The target is a helix-turn-helix DNA binding domain protein: MVSPMAPNAPTGLVRRMFALFHLGGVQQKRADRLAVASYVTWRRIGTTDDLTEADIKAIVATLEYWRFAGQIEYRCRRIAESMQEVSA

The starting antibody Fv, numbered sequentially along each chain, is: VH: EVQLVQSGAEVKKPGASVKVSCKASGYTFTDHYIHWVRQAPGQGLEWIGPIDPEDGDTYYRRKFQGRVTMTADTSTSTVYMELSSLRSEDTAVYYCARYPSDKEEKITGLLYWGQGTLVTVSS VL: DVQVTQSPSSLSASVGDRVTITCRSSQSVPNGGLKVFLSWYLHKPGKAPQLLIYDASNRASGVPDRFSGSGSGTDFTLTISSLQPEDFATYYCLQEHFLPPTFGQGTKVEIK

Folding the sequences together gives this model.
């Protein structure tokens, strides 16, 4: 069975990524999750199926760092807001 | 008022270890991560990593992995950074620092800093 | 690790001068209005670093408006519009977009 994210990404890593999106306050809105993913990976991510295992590792590592900084929600919100402003 | 007060200067020999302390006051100690940054003479600032005082969770920059250990003592509101197997290039001023919360400031920078601790590694 | 290079490494200036310091990241940060986690710090010997600018262009509380930041992509600039005696120091940028966070090597601003 191929994962809906990346074919080779471990399920635990994918679950951790979504848990971190939840902590960042961007889990409920798909556009916000994709904005954060695009910011971290430095690629336009149009769907989570575009994420490689390396992308997911980078997202997890970056969001863990923001969690350690005590700023995961604030930074995720700033990114989501900034991406909306550019698109408008 | 948020304050971070660090331990005094240290002189160590190569191969020894040093443990620098950072005592926090003016806020709820376990609510905020403490980051460590150093500056060697004639060099720029260098980030080492943070500690979560609540559970002791850490993230170390790879070059320090295996030589640095950060711990926290909630009873004294103090974090520690221990650097082992000291070399002459570890001579530096070591700082603890903290980001503000939204309630303090709405910024993304390291706003609160300790006064620094000079560690000298000499033969 | 992302390399961050400041220019110049040092400069001499007089009180009242306009000073411009640049910070170049080895990897591009997103363009088009996205706020970047790049900050500027002032550092004097024997004192703790002081945050001046966060998110590339926002002044921290209590920082005089003679300090301004700008830039996007790979190039970021700190400008001091009219240098004051207390501004003679070393200035550092910090990128927090790519792990690990990395400082520039610093720019020393000296009195002429």
């Amino acid at each position: 069975m191929v994962s809906p994210m990346a074919p080779n990404a471990p399920t635990g890593l994918v679950r951790r990524m979504f848990a971190l999106f939840h902590l960042g306050g961007v889990q409920q809105k798909r556009a916000d999750r994709l904005a954060v993913a695009s910011y971290v990976t430095w690629r336009r991510i149009g769907t989570t199926d575009d994420l490689t295992e390396a992308d997911i590792k980078a997202i997890v590592a970056t969001l863990e760092y923001w969690r350690f900084a005590g700023q995961i929600e604030y930074r995720c919100r700033r990114i989501a807001e900034s991406m909306q402003e550019v698109s408008a | 008022e948020v304050q971070l007060v660090q331990s005094g200067a240290e002189v160590k020999k190569p191969g020894a270890s040093v443990k620098v302390s950072c005592k926090a006051s003016g806020y709820t100690f376990t609510d905020h991560y403490i980051h460590w940054v150093r500056q060697a003479p004639g060099q720029g600032l260098e980030w080492i990593g943070p500690i979560d005082p609540e559970d002791g969770d850490t993230y170390y920059r790879r070059k320090f992995q295996g030589r640095v250990t950060m711990t926290a003592d909630t009873s004294t509101s103090t974090v520690y950074m221990e650097l082992s197997s000291l070399r002459s290039e570890d001579t530096a001023v070591y700082y603890c620092a903290r980001y503000p919360s939204d309630k303090e400031e709405k910024i993304t920078g390291l706003l609160y800093w300790g006064q620094g601790t000079l560690v000298t590694v000499s033969s | 690790d992302v390399q961050v290079t400041q220019s110049p490494s040092s400069l001499s200036a007089s009180v009242g001068d306009r000073v411009t310091i640049t910070c170049r990241s080895s990897q591009s940060v997103p363009n088009g209005g996205l706020k970047v986690f790049l900050s500027w710090y002032l550092h004097k010997p024997g004192k703790a670093p002081q945050l001046l600018i966060y998110d590339a262009s926002n002044r921290a509380s209590g920082v005089p408006d003679r300090f301004s930041g700008s830039g996007s992509g790979t190039d970021f600039t700190l400008t001091i519009s009219s240098l004051q005696p207390e501004d003679f120091a070393t200035y550092y940028c910090l990128q927090e977009h790519f792990l690990p966070p990395t400082f520039g090597q610093g720019t020393k601003v000296e009195i002429k």

All structures here, and all calls on whether a swap helps or hurts binding, are computed rather than measured.

## Design 1: light-chain Glu96

We change light-chain glutamate 96 to leucine, and the verdict is a predicted loss against the starting design. Glu96 hydrogen-bonds to the target's Tyr65 and forms a salt bridge with its Arg75. Leucine's side chain can do neither, which may explain why the variant has no reliable pose.

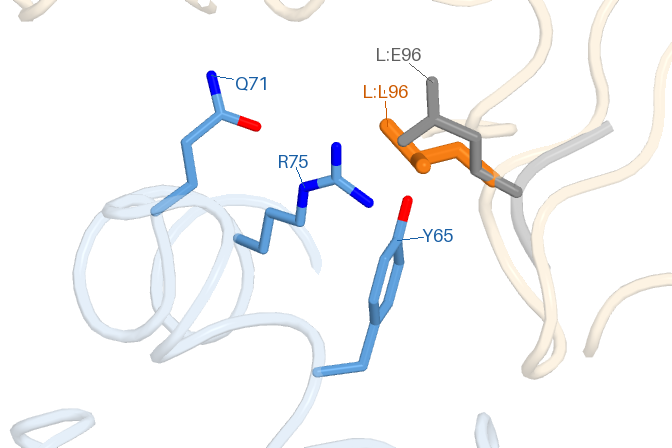
Light-chain glutamate 96 to leucine, laid onto the earlier pose, with the old side chain gray, the new one orange, and target Tyr65, Gln71 and Arg75 blue. Throughout, dashed lines are the polar contacts of just the one model drawn; only those that persist from model to model count as bonds in the text.

## Design 2: heavy-chain Tyr33, light-chain Pro30

There is reason to expect that changing heavy-chain tyrosine 33 to threonine and light-chain proline 30 to leucine weakens binding. Tyr33 hydrogen-bonds to target Arg67 and lies against Phe68, while Pro30 rests on target Tyr39 and Trp42. The variant cannot be placed confidently, and either swap could be responsible.

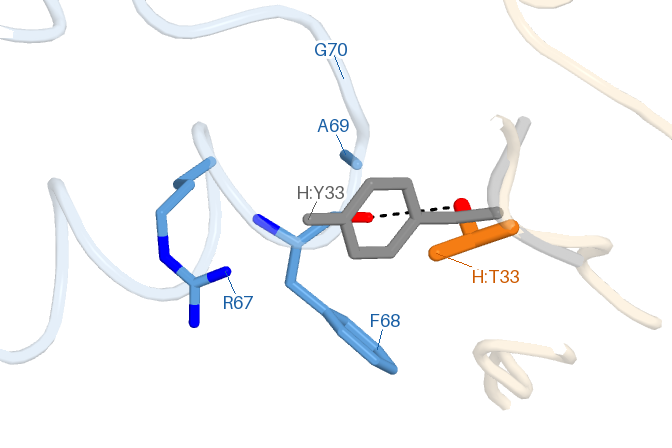
Heavy-chain tyrosine 33 to threonine, beside target Arg67 and Phe68.

## Design 3: heavy-chain Asp57

Swapped into the starting design, heavy-chain aspartate 57 to glutamate boosts predicted binding. Both acids form a salt bridge with target Arg67, though glutamate gives up a contact with Phe68. Its extra length may let the interface settle differently: heavy-chain His35 now meets target Phe68. This becomes the current lead.

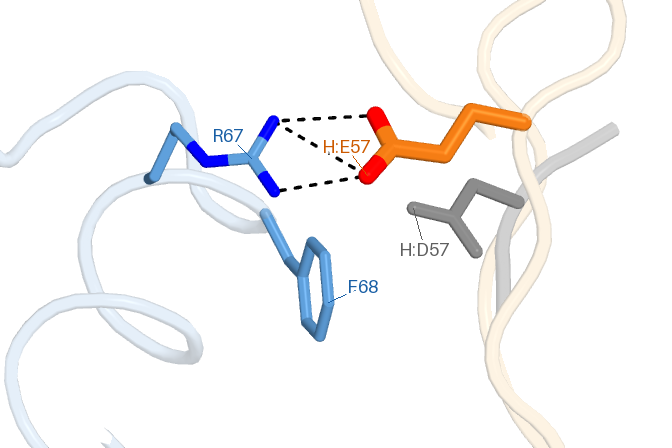
Heavy-chain aspartate 57 to glutamate, with target Arg67 and Phe68.

## Design 4: light-chain Leu34

By the model's reckoning, light-chain leucine 34 to aspartate makes a far weaker binder than the current lead. Leu34 sits against target Tyr39, Ser82 and Met83. No dependable pose emerges for aspartate, whose charge probably suits this largely nonpolar patch poorly.

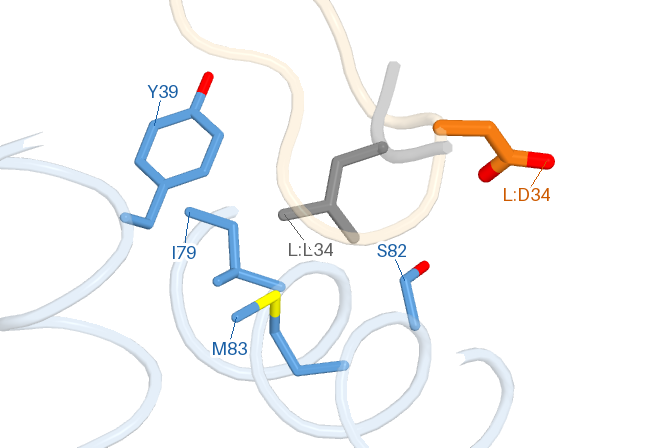
Light-chain leucine 34 to aspartate, near target Tyr39, Ser82 and Met83.

## Design 5: heavy-chain Tyr99

Heavy-chain tyrosine 99 to glutamine, set against the current lead, is predicted to be far worse. Tyr99 hydrogen-bonds to the target's Tyr65 and presses on its Ala69 and Gln71. The new geometry is uncertain, but glutamine likely cannot replace the ring's broad surface.

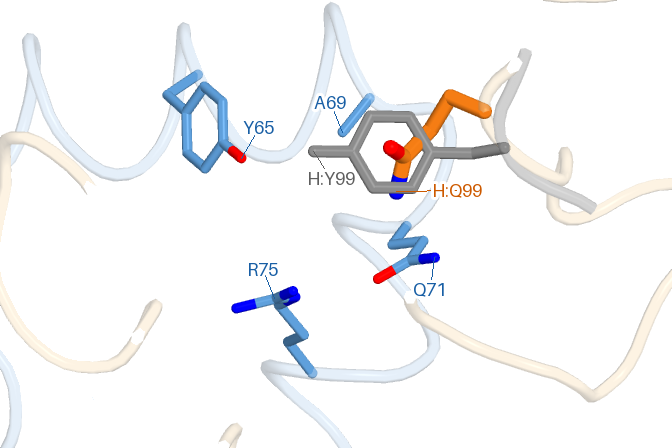
Heavy-chain tyrosine 99 to glutamine, among target Tyr65, Ala69 and Gln71.

## Design 6: light-chain Glu96 and Leu99

We change light-chain glutamate 96 to tryptophan and leucine 99 to methionine. The verdict is a large predicted loss, with no trustworthy pose. In the current lead, Glu96 touches target Tyr65 and Arg75, and Leu99 touches target Ala61, Tyr65 and Phe68. A bulky ring replacing the acid is a plausible cause, but the swaps are not separated.

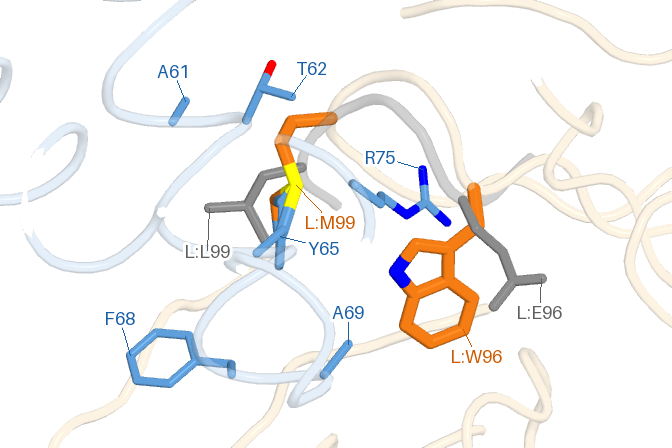
Light-chain glutamate 96 to tryptophan and leucine 99 to methionine, with target Ala61, Tyr65 and Arg75.

## Design 7: light-chain Phe37

We can expect light-chain phenylalanine 37 to valine to make binding much weaker. The ring nestles against target Tyr39, Trp66 and Arg75. Valine is probably too short to span them, though its placement is unresolved.

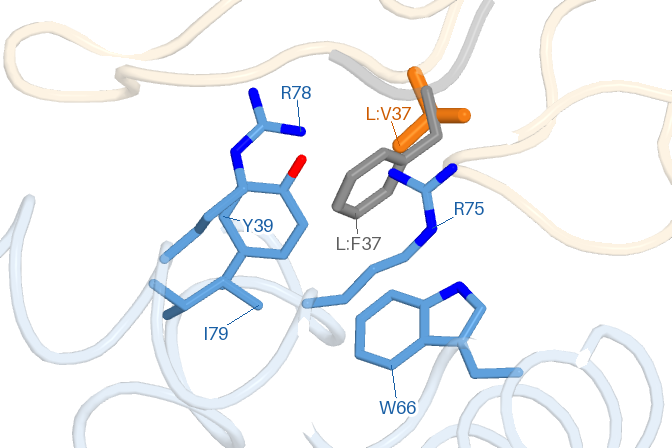
Light-chain phenylalanine 37 to valine, beside target Tyr39, Trp66 and Arg75.

## Design 8: heavy-chain Lys106, light-chain Glu96

Introduced into the current lead, heavy-chain lysine 106 to tyrosine and light-chain glutamate 96 to isoleucine sharply impair modelled binding. Lys106 leans on target Tyr74, and Glu96 meets target Tyr65 and Arg75. Without a firm pose neither swap can be singled out, but a nonpolar residue at light-chain 96 again accompanies a loss.

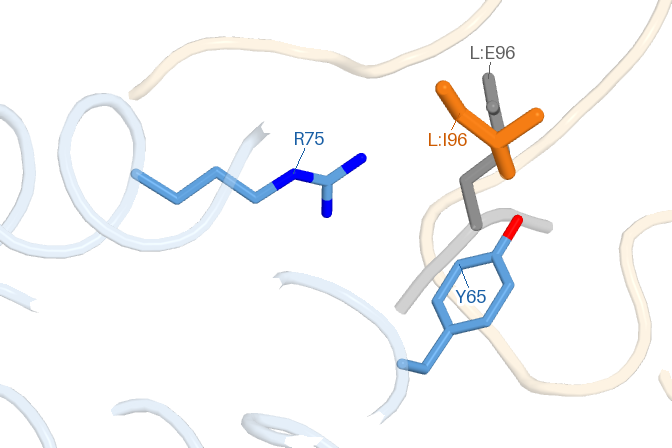
Light-chain glutamate 96 to isoleucine, with target Tyr65 and Arg75.

## Design 9: light-chain Val29 and Asp55

As modelled, changing light-chain valine 29 to tyrosine and aspartate 55 to tyrosine gives a far weaker binder with no settled pose. Val29 only grazes target Trp42, while Asp55 forms a salt bridge with target Arg78. The lost charge pair, the added bulk or both could be at fault.

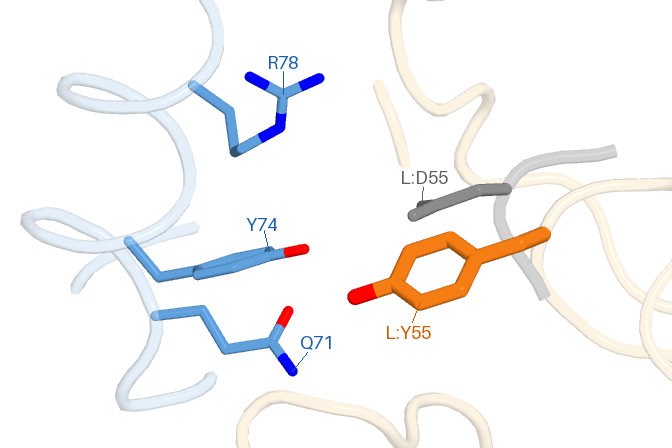
Light-chain aspartate 55 to tyrosine, near target Tyr74 and Arg78.

## Design 10: light-chain His97

Light-chain histidine 97 to arginine is predicted to be about level with the current lead. Histidine rests on target Tyr39. Arginine hydrogen-bonds to the target's backbone at Tyr39 and Val40 and also contacts its Trp42 and Thr62. These additions bring no evident benefit, and the swap is not kept.

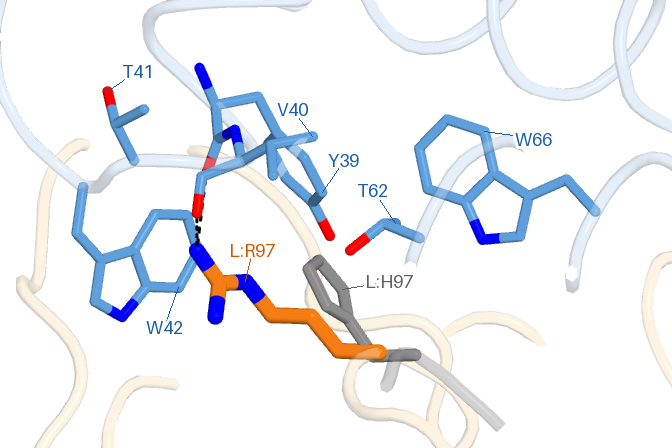
Light-chain histidine 97 to arginine, with target Tyr39, Val40 and Trp42.

## Design 11: light-chain His97 and Leu99

We change light-chain histidine 97 to methionine and leucine 99 to glycine. The verdict is a predicted gain, and both carry forward. Met97 keeps the contact with target Tyr39. Gly99 trades leucine's packing against target Ala61, Tyr65 and Phe68 for a backbone hydrogen bond with Thr62. The loop may fit more comfortably, though this comparison cannot divide the credit.

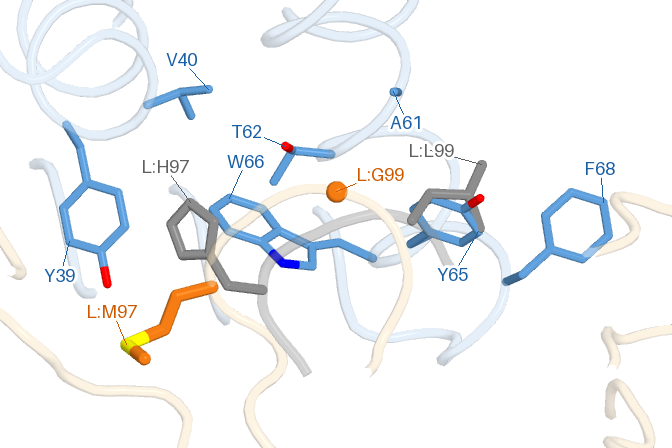
Light-chain histidine 97 to methionine and leucine 99 to glycine, near target Tyr39, Thr62 and Tyr65.

## Design 12: heavy-chain Thr108

Heavy-chain threonine 108 to leucine is expected to make binding neither stronger nor weaker. Threonine touches target Gln71 and Tyr74 and makes a backbone hydrogen bond with Arg75, whereas leucine just brushes Gln71. The contacts do not explain why this costs so little. Threonine stays.

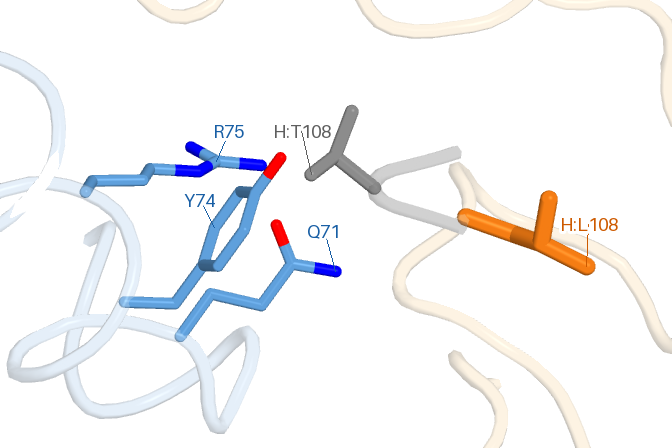
Heavy-chain threonine 108 to leucine, beside target Gln71, Tyr74 and Arg75.

## Design 13: light-chain Phe98

Swapped into the current lead, light-chain phenylalanine 98 to glycine improves predicted binding and is kept. The ring's contact with target Trp42 disappears, and glycine hardly reaches target Thr62, but light-chain Phe37 regains contact with target Tyr39. Less bulk or a freer backbone may help neighbouring residues seat themselves.

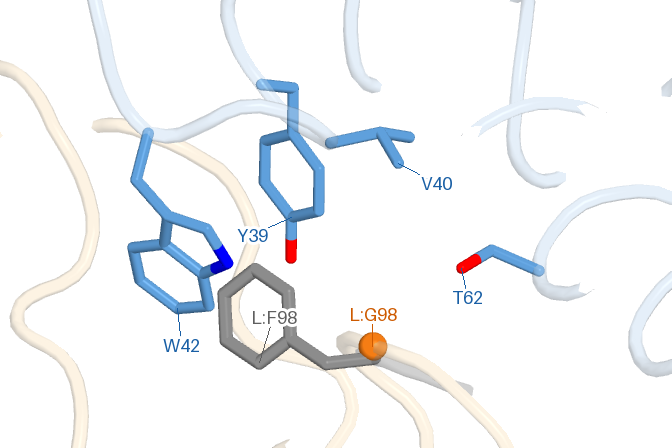
Light-chain phenylalanine 98 to glycine, with target Tyr39, Trp42 and Thr62.

## Design 14: heavy-chain Pro50

By the model's reckoning, the heavy-chain proline 50 to alanine variant binds about as well as the current lead. Both residues touch target Phe68, suggesting that either small nonpolar side chain will serve. Proline is retained.

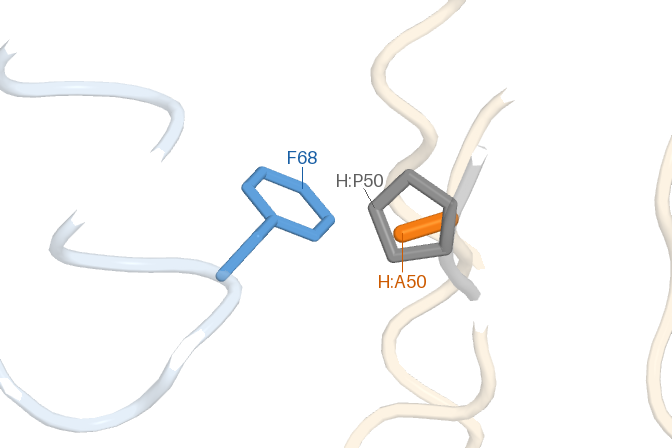
Heavy-chain proline 50 to alanine, next to target Phe68.

## Design 15: light-chain Asn31 and Gly99

Light-chain asparagine 31 to phenylalanine plus glycine 99 to asparagine is predicted to beat the current lead. Where Asn31 skims target Met83, Phe31 settles against both Met83 and Arg44. Asn99 keeps the backbone bond with target Thr62, adds a hydrogen bond to the backbone of Ala61 and touches Tyr65. Either swap could supply the gain, and both carry forward.

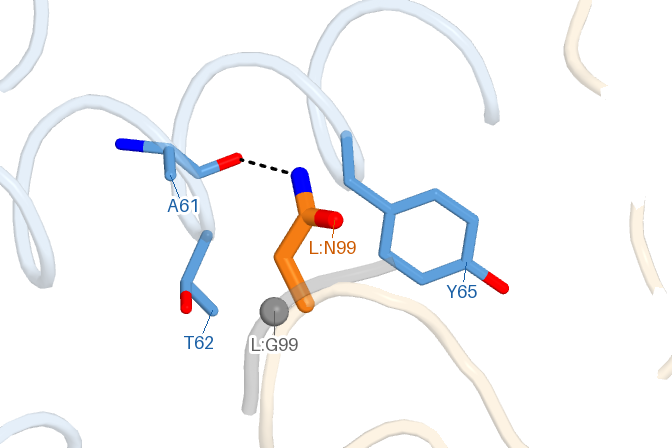
Light-chain glycine 99 to asparagine, with target Ala61, Thr62 and Tyr65.

## Design 16: light-chain Met97

We change light-chain methionine 97 to histidine, its starting identity. The verdict is a large predicted loss. Both residues contact target Tyr39 and Trp42, so their direct partners do not explain it. Nearby, light-chain Asn99 loses its backbone bond with target Thr62, hinting that flexible methionine accommodates this version of the loop better.

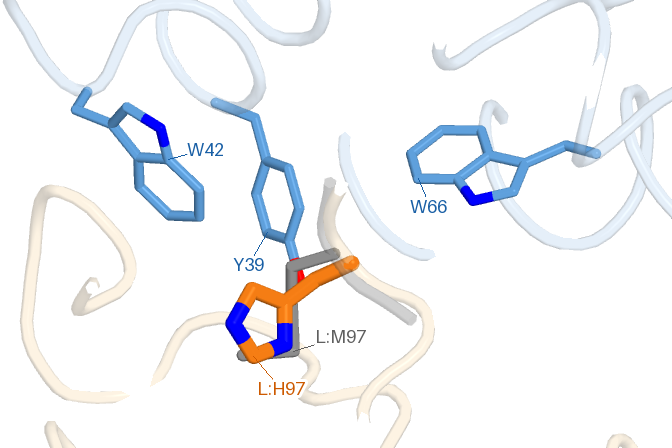
Light-chain methionine 97 to histidine, beside target Tyr39 and Trp42.

## Design 17: light-chain Pro30

There is reason to expect that light-chain proline 30 to threonine weakens binding. Proline fits against target Ser38, Tyr39, Trp42 and Arg43, while threonine holds no lasting contact. The rigid ring probably provides both packing surface and loop shape.

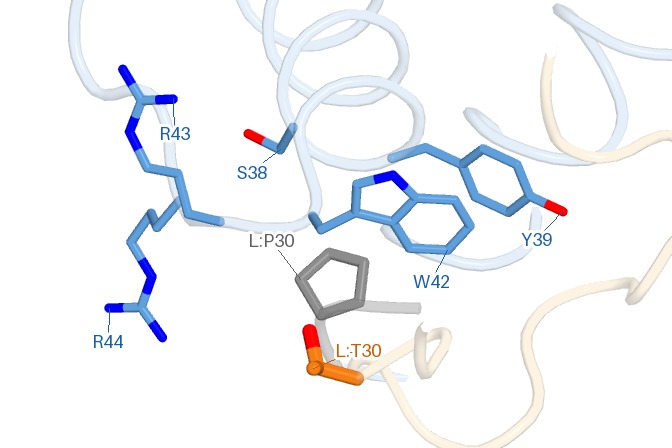
Light-chain proline 30 to threonine, near target Ser38, Tyr39, Trp42 and Arg43.

## Design 18: heavy-chain Asp52, light-chain Glu96

Placed in the current lead, heavy-chain aspartate 52 to asparagine and light-chain glutamate 96 to aspartate leave predicted binding about unchanged. Asn52 loses only a marginal contact with target Phe68. Asp96 drops the hydrogen bond to target Tyr65 but preserves the salt bridge that Glu96 makes here with target Arg75, suggesting that charge matters more than length. Neither swap is kept.

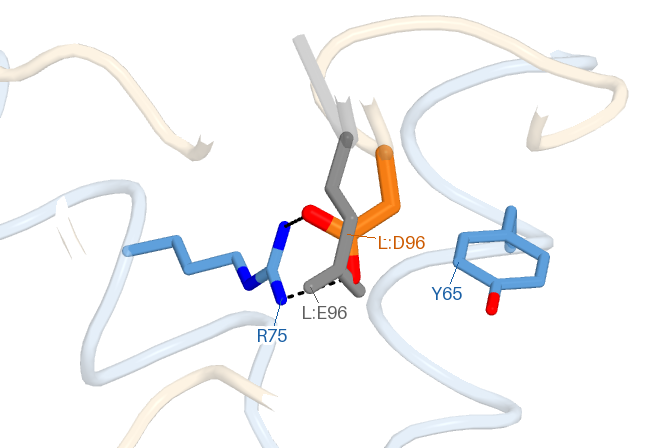
Light-chain glutamate 96 to aspartate, with target Tyr65 and Arg75.

## What the predictions favor

Design 15 is the best overall, with far better predicted binding than the start. It carries heavy-chain Glu57 and light-chain Phe31, Met97, Gly98 and Asn99: VH: EVQLVQSGAEVKKPGASVKVSCKASGYTFTDHYIHWVRQAPGQGLEWIGPIDPEDGETYYRRKFQGRVTMTADTSTSTVYMELSSLRSEDTAVYYCARYPSDKEEKITGLLYWGQGTLVTVSS VL: DVQVTQSPSSLSASVGDRVTITCRSSQSVPFGGLKVFLSWYLHKPGKAPQLLIYDASNRASGVPDRFSGSGSGTDFTLTISSLQPEDFATYYCLQEMGNPPTFGQGTKVEIK

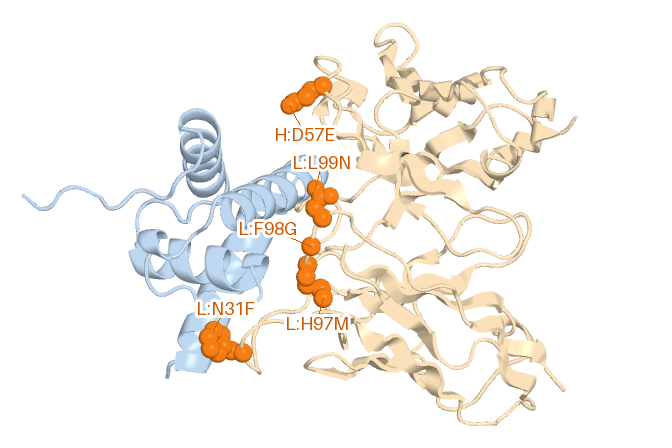
The final complex, with the target pale blue, the binder pale orange and side chains that differ from the start as orange spheres.

The predictions favor acids facing the target's arginines: glutamate at heavy-chain 57 for Arg67, and glutamate or aspartate at light-chain 96 for Arg75. Around target Tyr65 and Phe68, they favor tyrosine at heavy-chain 99, probably tyrosine at heavy-chain 33, and proline or alanine at heavy-chain 50.

The target surface around Tyr39, Trp42 and Met83 suits nonpolar partners, namely light-chain Pro30, Leu34, Phe37 and Met97, with glycine preferred to phenylalanine at light-chain 98. Light-chain Phe31 and Asn99 are supported as a pair.

The swaps to avoid are those that put a nonpolar residue at light-chain 96, bring an acid to light-chain 34, or remove the rings at light-chain 30, light-chain 37 or heavy-chain 99. The predictions also disfavor paired tyrosines at light-chain 29 and 55, and a return to histidine at light-chain 97.